# Substitutions in a minibinder against a DUF35 domain-containing protein

The target was a DUF35 domain-containing protein from Candidatus Levybacteria.

Target sequence: MGEVVETDFADKDIFSKKRKIFTSFQIQNLSDIKVGKKYVPFYDGKRAPEFTVISEPESGPLLGKEVPGLWVIIESILDGREIRGPISLSDYGLIPNENGLYCNYAFLVKTEDADKVQLGKLETFPPKKQTPPR

Starting binder: QPSSPPPYHFEFDGGSAFDEIEDEEVLSSLSEDSLRFLKHQLESAEEFYSNGSEEDKERYREGKRIVEEIERRLQ

All structures and binding effects described here were inferred by computation, not observed in experiments.

## H9L+Q41W+F48I

The binder with H9L+Q41W+F48I was a stronger predicted hit than the starting design. Q41, in helix 3, had rested against the target's I74 and hydrogen-bonded to its G85 backbone. The larger W41 spread across the target's I74, S76 and I83–G85, reached I87, and bonded to the P86 backbone. A broad ring plausibly suited this largely nonpolar strand surface, though the gain could not be assigned to one substitution. I48 kept the target's W71 but gave up L63, K65 and P86 for L70 and S88, while L9 remained peripheral. This candidate became the parent sequence.

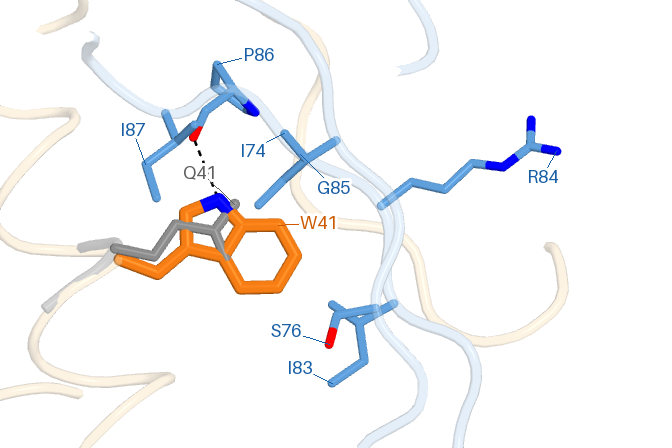
Q41W beside the target's I74, S76 and I83–I87, with the old side chain gray, the new one orange and target residues blue. The close-ups each come from a single predicted structure, whose polar contacts are dashed; the description keeps to bonds found in a majority of the models.

## E24S+E43Y+I48Y

With E24S+E43Y+I48Y installed, the binder was predicted to be superior to the parent sequence. In helix 3, E43 had only grazed the target's K128, whereas Y43 lay against its T131 and P132. Y48 moved onto the target's V67 and P86. Aromatic rings often stack well on proline, which may have helped at both sites. S24, like E24, stayed off the interface. The binder also repositioned, settling L9 against the target's L62, L63 and P86. All three substitutions were carried forward.

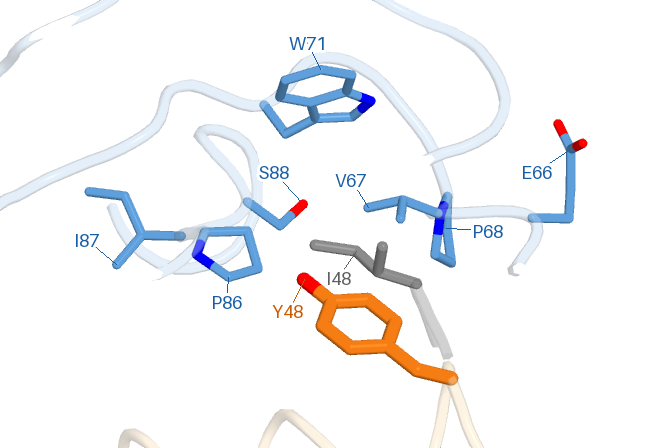
I48Y near the target's V67, P68, W71 and P86.

## E11A+D13E+D56E

Next to the parent sequence, the E11A+D13E+D56E variant was predicted to bind far worse. The binder's loop had paired with a target strand, backbone to backbone, through E11 with R84 and D13 with E82. Both links disappeared, as did the salt bridges from D13 to the target's R81 and from D56 to its K65. Preserving charge at 13 and 56 had not preserved the contacts. The parent sequence was kept.

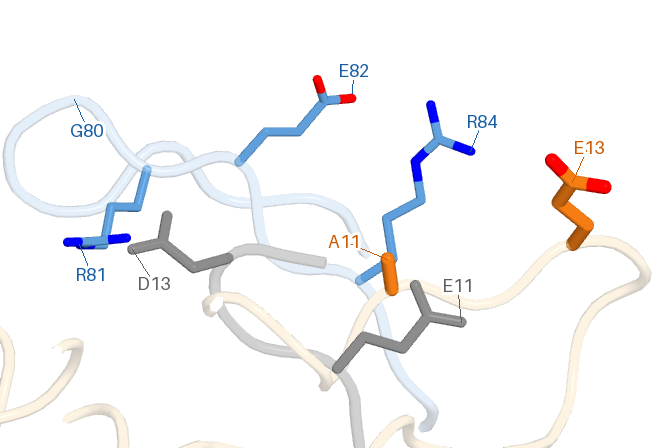
E11A and D13E opposite the target's R81, E82 and R84.

## E11D+A17P+S34T

The E11D+A17P+S34T binder was a far weaker predicted hit and was dropped. D11 formed a salt bridge with the target's R84 but lost the backbone pairing, which may have mattered more. T34 kept serine's hydrogen bond to the target's D79 and added contact with L78. P17 touched no target residue, although proline could have disturbed helix 1.

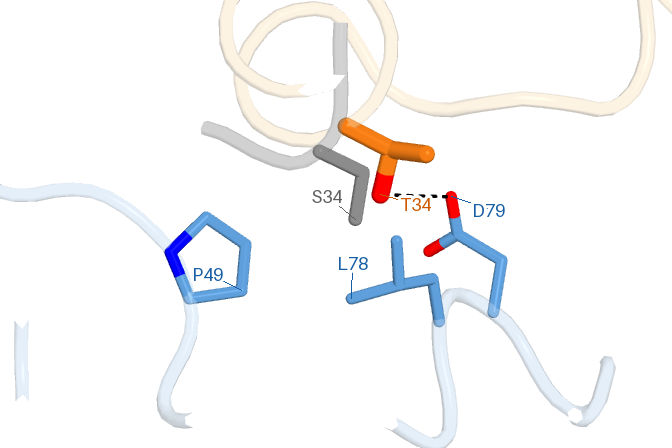
S34T beside the target's P49, L78 and D79.

## E11L+H40S+Y49E

With E11L+H40S+Y49E, predicted binding was far inferior, and the parent sequence stayed. L11 lost the backbone link to the target's R84. Small S40 could not replace histidine's ring against the target's Y43 and Y105, and E49 made no lasting contact with its K65 despite the opposite charge.

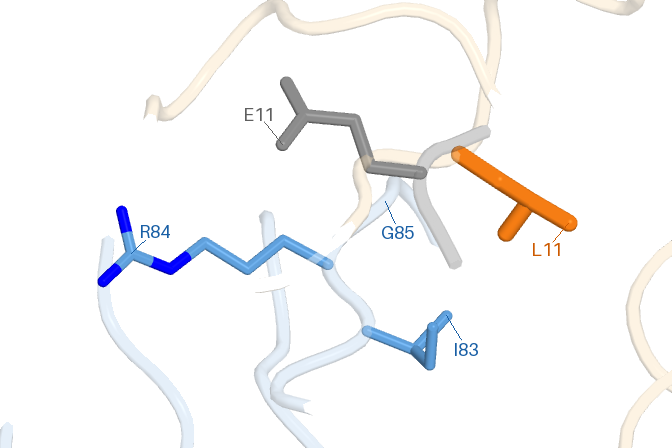
L11, from E11L, near the target's I83, R84 and G85.

## L9W+W41Y+Y43L

The L9W+W41Y+Y43L variant was predicted to bind worse than the parent sequence and was set aside. W9 still covered the target's L62, L63 and P86, and Y41 kept the bond to its P86 backbone. The clearest loss was at L43, which no longer reached the target's T131 and P132, suggesting that tyrosine's longer, flat side chain had been useful.

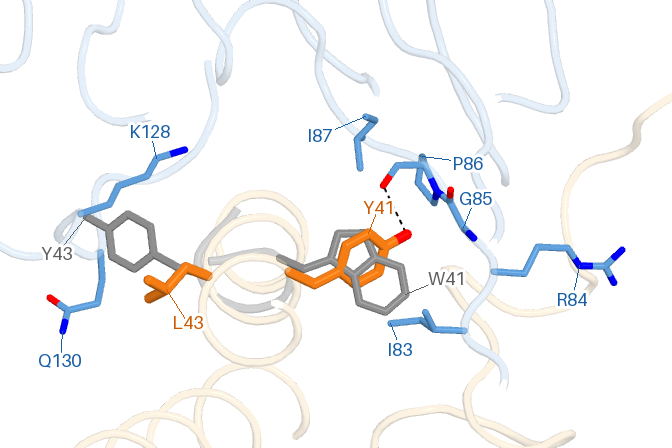
W41Y and Y43L with the target's I83–I87, K128 and Q130.

## W41Y+E47D+Y48V

The binder carrying W41Y+E47D+Y48V was a far weaker hit in the prediction and was discarded. Y41 made the same contacts as in the preceding candidate, so suspicion fell on its companions. The shorter D47 lost glutamate's salt bridge to the target's R134 and its contact with P68. V48 left the target's V67 and P86, offering only a backbone hydrogen bond to K65.

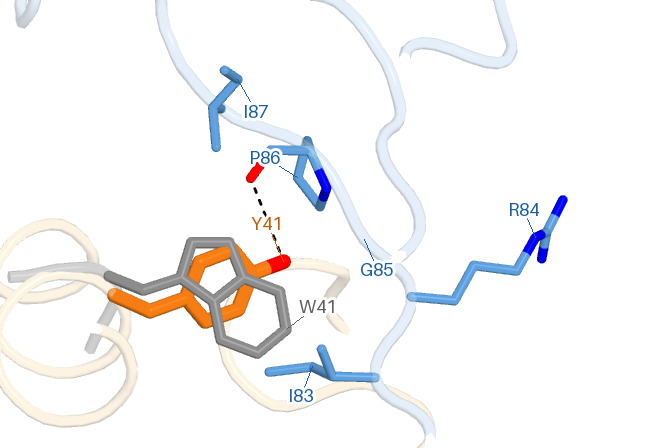
W41Y against the target's I83–I87 stretch.

## L9Q+D33F+E46S

Installing L9Q+D33F+E46S gave a far inferior predicted binder, which was not retained. Polar Q9 left the target's L62, L63, K65 and P86, probably a poor match for that mostly hydrophobic patch. Position 33 exchanged the target's P49 for A48, and S46 lost only a glancing contact with its R134. Elsewhere, the binder's D13 lost its salt bridge.

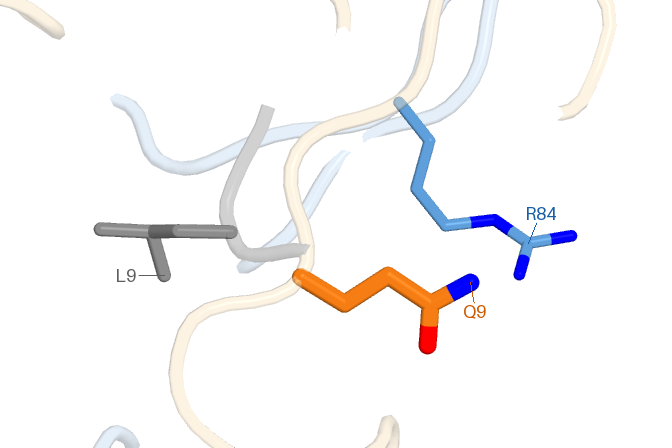
L9Q near the target's R84, with the old binder superimposed on the new pose.

## P6L+L38R+W41Y

Against the parent sequence, P6L+L38R+W41Y was expected to bind far worse, so it was dropped. L38 had leaned on the target's L78, whereas R38 put a positive charge near its R81, a likely source of repulsion. Y41 now hydrogen-bonded to the target's Y43 instead of P86. L6 gained the target's I73, without rescuing the candidate.

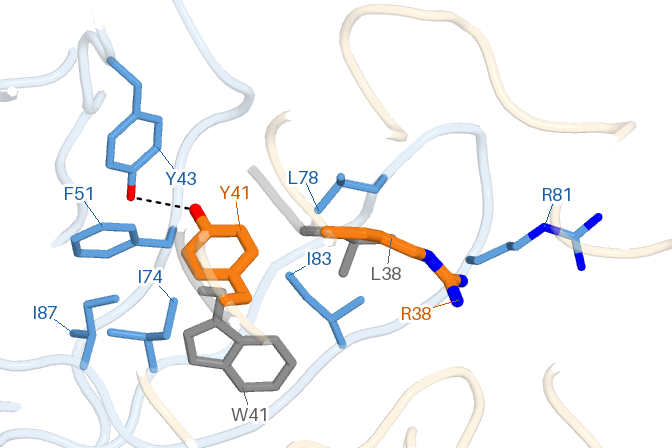
W41Y and L38R among the target's Y43, I74, L78, R81 and I83.

## V26T+R36V+E71L

The V26T+R36V+E71L binder was a far weaker predicted hit, leaving the parent sequence in place. R36 had lain along the target's Y43 and K46 and bonded to its R47 backbone, and the short valine gave up nearly all of this. T26 still met the target's R81, and position 71 remained off the interface. The binder's D56 also lost its salt bridge as the complex rearranged.

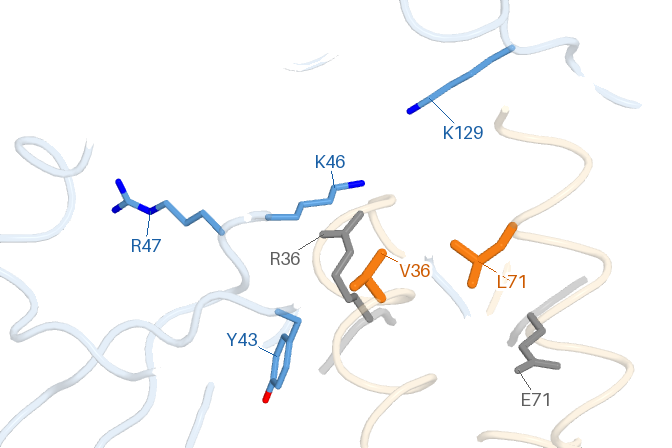
R36V and E71L, shown with the target's Y43, K46, R47 and K129.

## V26G+L30Y+S34E

With V26G+L30Y+S34E in place, the binder was predicted to be inferior and was not kept. Y30 added a hydrogen bond to the target's R81, and E34 bonded to its D79 backbone, with both reaching L78. However, G26 lost valine's contact with the target's R81 and may have loosened helix 2, while the binder's L9 left its hydrophobic patch.

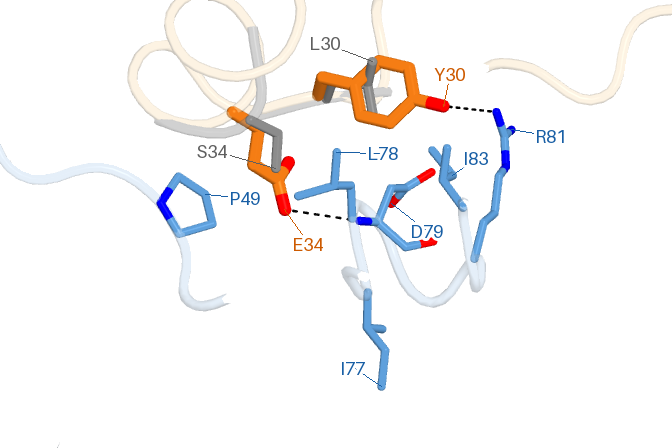
L30Y and S34E around the target's L78, D79 and R81.

## P6W+Y8K+F37K

The P6W+Y8K+F37K variant was computed to bind far worse and was discarded. F37 had nestled among the target's P41, Y43, L78 and I83. K37 turned toward its A48 and P49 instead, probably because burying a charge in that nonpolar site was costly. K8 lost little, and W6 found new contacts around the target's E58 and W71–I73, which did not make up the deficit.

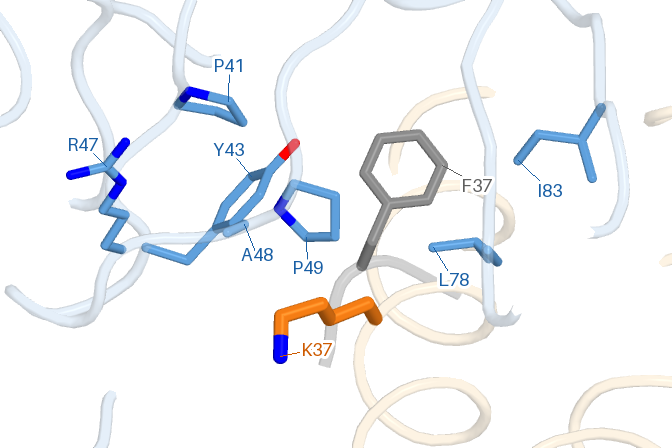
F37K near the target's P41, Y43, A48, P49, L78 and I83.

## D13Y+W41I+Y43Q

The binder with D13Y+W41I+Y43Q was a far weaker predicted hit, and the parent sequence stood. Y13 lost all hold on the target's R81 and E82. I41 stayed on the target's I83 and G85 but, lacking a side-chain donor, could not bond to its P86. Q43 let go of the target's T131 and P132.

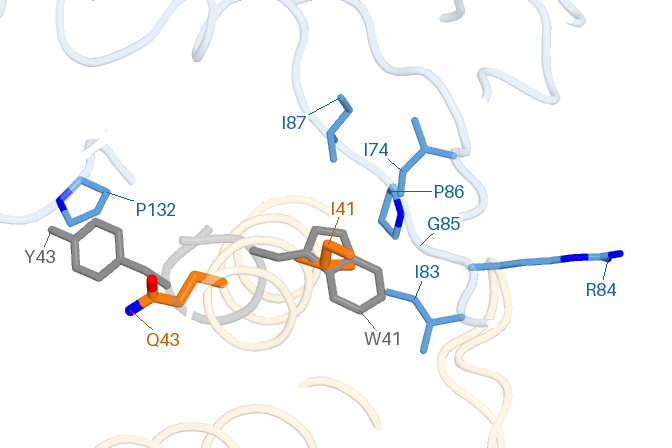
W41I and Y43Q with the target's I74, I83–I87 and P132.

## R36V+E47V+S50N

With R36V+E47V+S50N, predicted binding was inferior, and the candidate was set aside. Both valines lost contact with the target, removing the bond to its R47 and the salt bridge to its R134. Position 50 stayed unengaged. The decline was smaller than with the earlier R36V candidate, a difference the contacts did not explain.

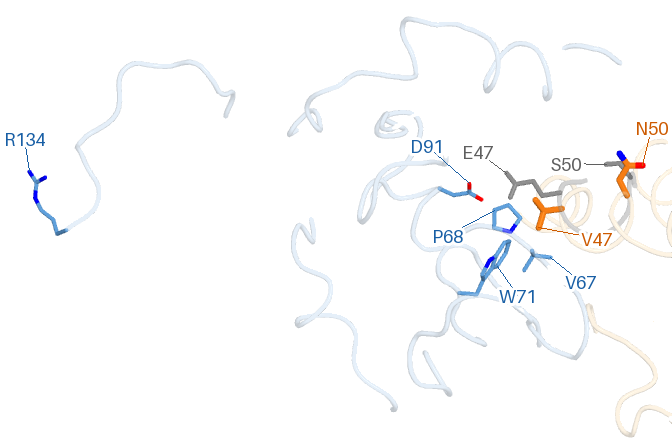
E47V and S50N near the target's V67, P68, D91 and R134.

## F12P+S34H+Y48F

Compared with the parent sequence, F12P+S34H+Y48F was predicted to bind far worse and was dropped. F12 had covered the target's R81 and I83. Proline lost both contacts and may have distorted the segment that paired with the target strand. H34 reached the target's P49, L78 and D79 backbone, while F48 moved from its V67 and P86 to W71.

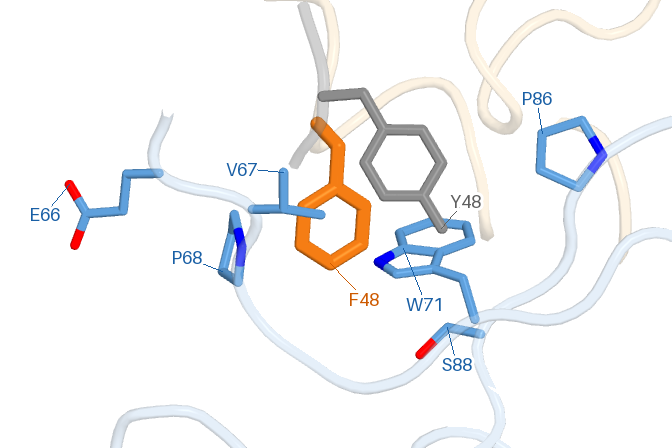
Y48F among the target's V67, W71 and P86.

## E11R+D13E+E71D

The E11R+D13E+E71D binder was a far weaker predicted hit and was not carried forward. R11 and E13 both disengaged from the target strand, and arginine may have been repelled by the target's R84. D71 remained away from the interface. As with alanine, aspartate and leucine, the backbone pairing at position 11 was lost.

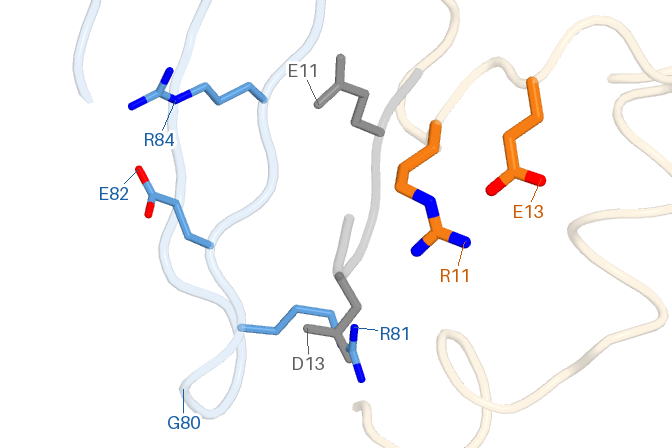
E11R and D13E opposite the target's R81, E82 and R84.

## L9Y+R36A+F37R

With L9Y+R36A+F37R installed, the binder was predicted to be far inferior and was discarded. It could not be placed reliably on the target, so its new contacts were unknown. The substitutions removed R36's long side chain and put a charge at position 37, consistent with the earlier suspicion that this site needed a hydrophobic residue.

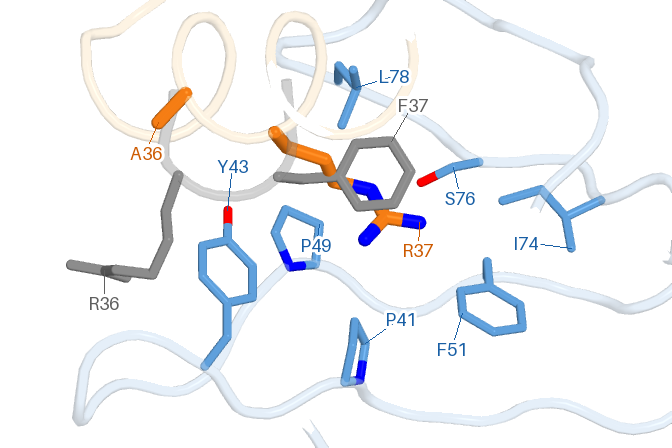
F37R and R36A, shown with the target's P41, Y43, F51, I74 and L78.

## D33L+H40F+E47W

The D33L+H40F+E47W variant was predicted to bind far worse and was also dropped. Again, no trustworthy arrangement emerged. Hydrophobic side chains had replaced polar ones facing the target's P49, Y43, Y105 and R134. Tryptophan could not have kept E47's salt bridge, but the cause of the decline remained uncertain.

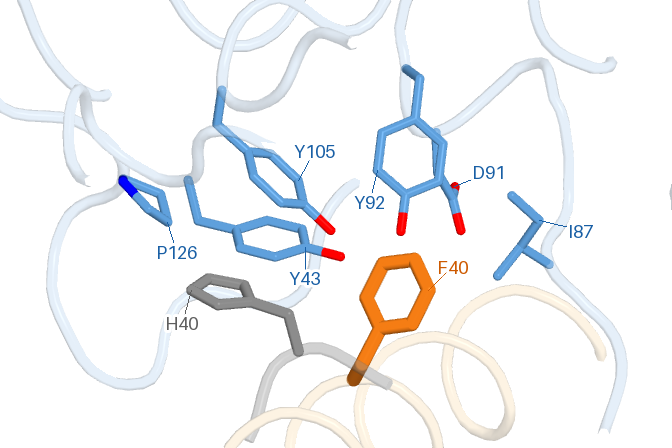
H40F near the target's Y43, Y92 and Y105, with the variant superimposed on the earlier design's pose.

## L9H+D13E+V26M

The binder with L9H+D13E+V26M was a weaker predicted hit, so the parent sequence was kept. H9 withdrew from the target's L62 and L63. E13 lost the salt bridge to its R81 but this time retained the E82 backbone bonds, and M26 still touched R81. With E11 intact, the decline was milder than in the other D13E candidates, hinting that strand pairing mattered.

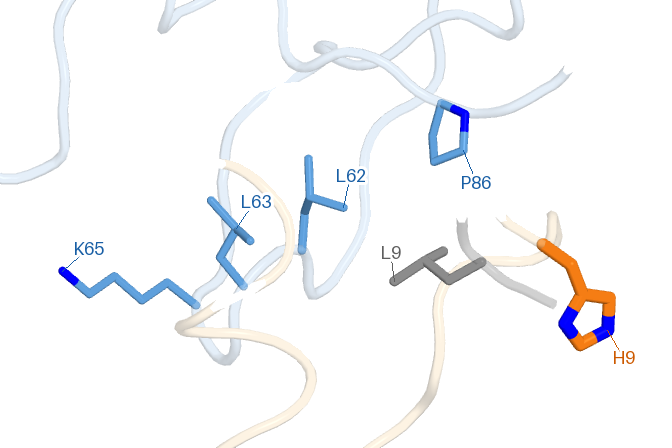
L9H beside the target's L62, L63, K65 and P86.

## The best design and what the target wants

The best design was the second candidate, H9L+E24S+Q41W+E43Y+F48Y relative to the start. It was predicted to bind far better than the starting binder, with a confidently modelled interface.

Final binder: QPSSPPPYLFEFDGGSAFDEIEDSEVLSSLSEDSLRFLKHWLYSAEEYYSNGSEEDKERYREGKRIVEEIERRLQ

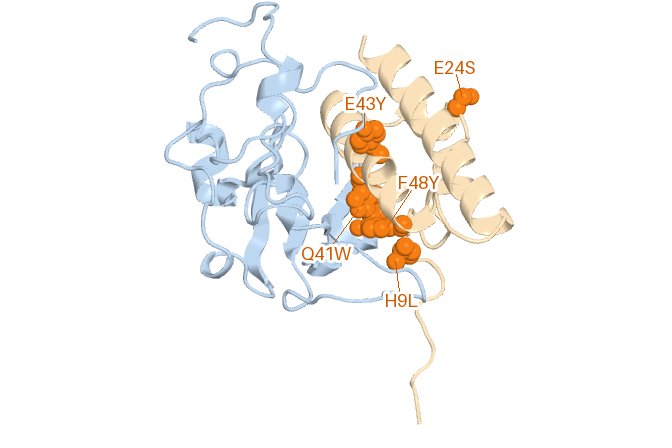
The whole final complex, with the target pale blue, the binder pale orange and side chains that differ from the start as orange spheres.

Because substitutions always came in groups, the preferences at individual positions were inferences. The predictions favored a binder loop paired with the target's R81–R84 strand, using acidic E11 and D13 on either side of aromatic F12. Nearby, hydrophobic L9 covered the target's L62, L63 and P86.

Along helix 3, they favored aromatic F37 and nonpolar L38 by the target's L78, H40 against its Y43 and Y105, and W41 across I83–G85 with a hydrogen bond to P86. Tyrosines at binder positions 43 and 48 suited the target's P132 and P86, respectively. Polar contacts completed the interface: S31 and S34 with the target's D79, R36 with its R47 backbone, E47 with its R134 and D56 with its K65.

The predictions disfavored disrupting the paired loop, placing positive charges at 37 or 38, making position 9 polar, and shortening the side chains at 36, 40 or 47. Even swaps between aspartate and glutamate appeared only in poorer candidates, and new contacts elsewhere did not make up for losing these anchors.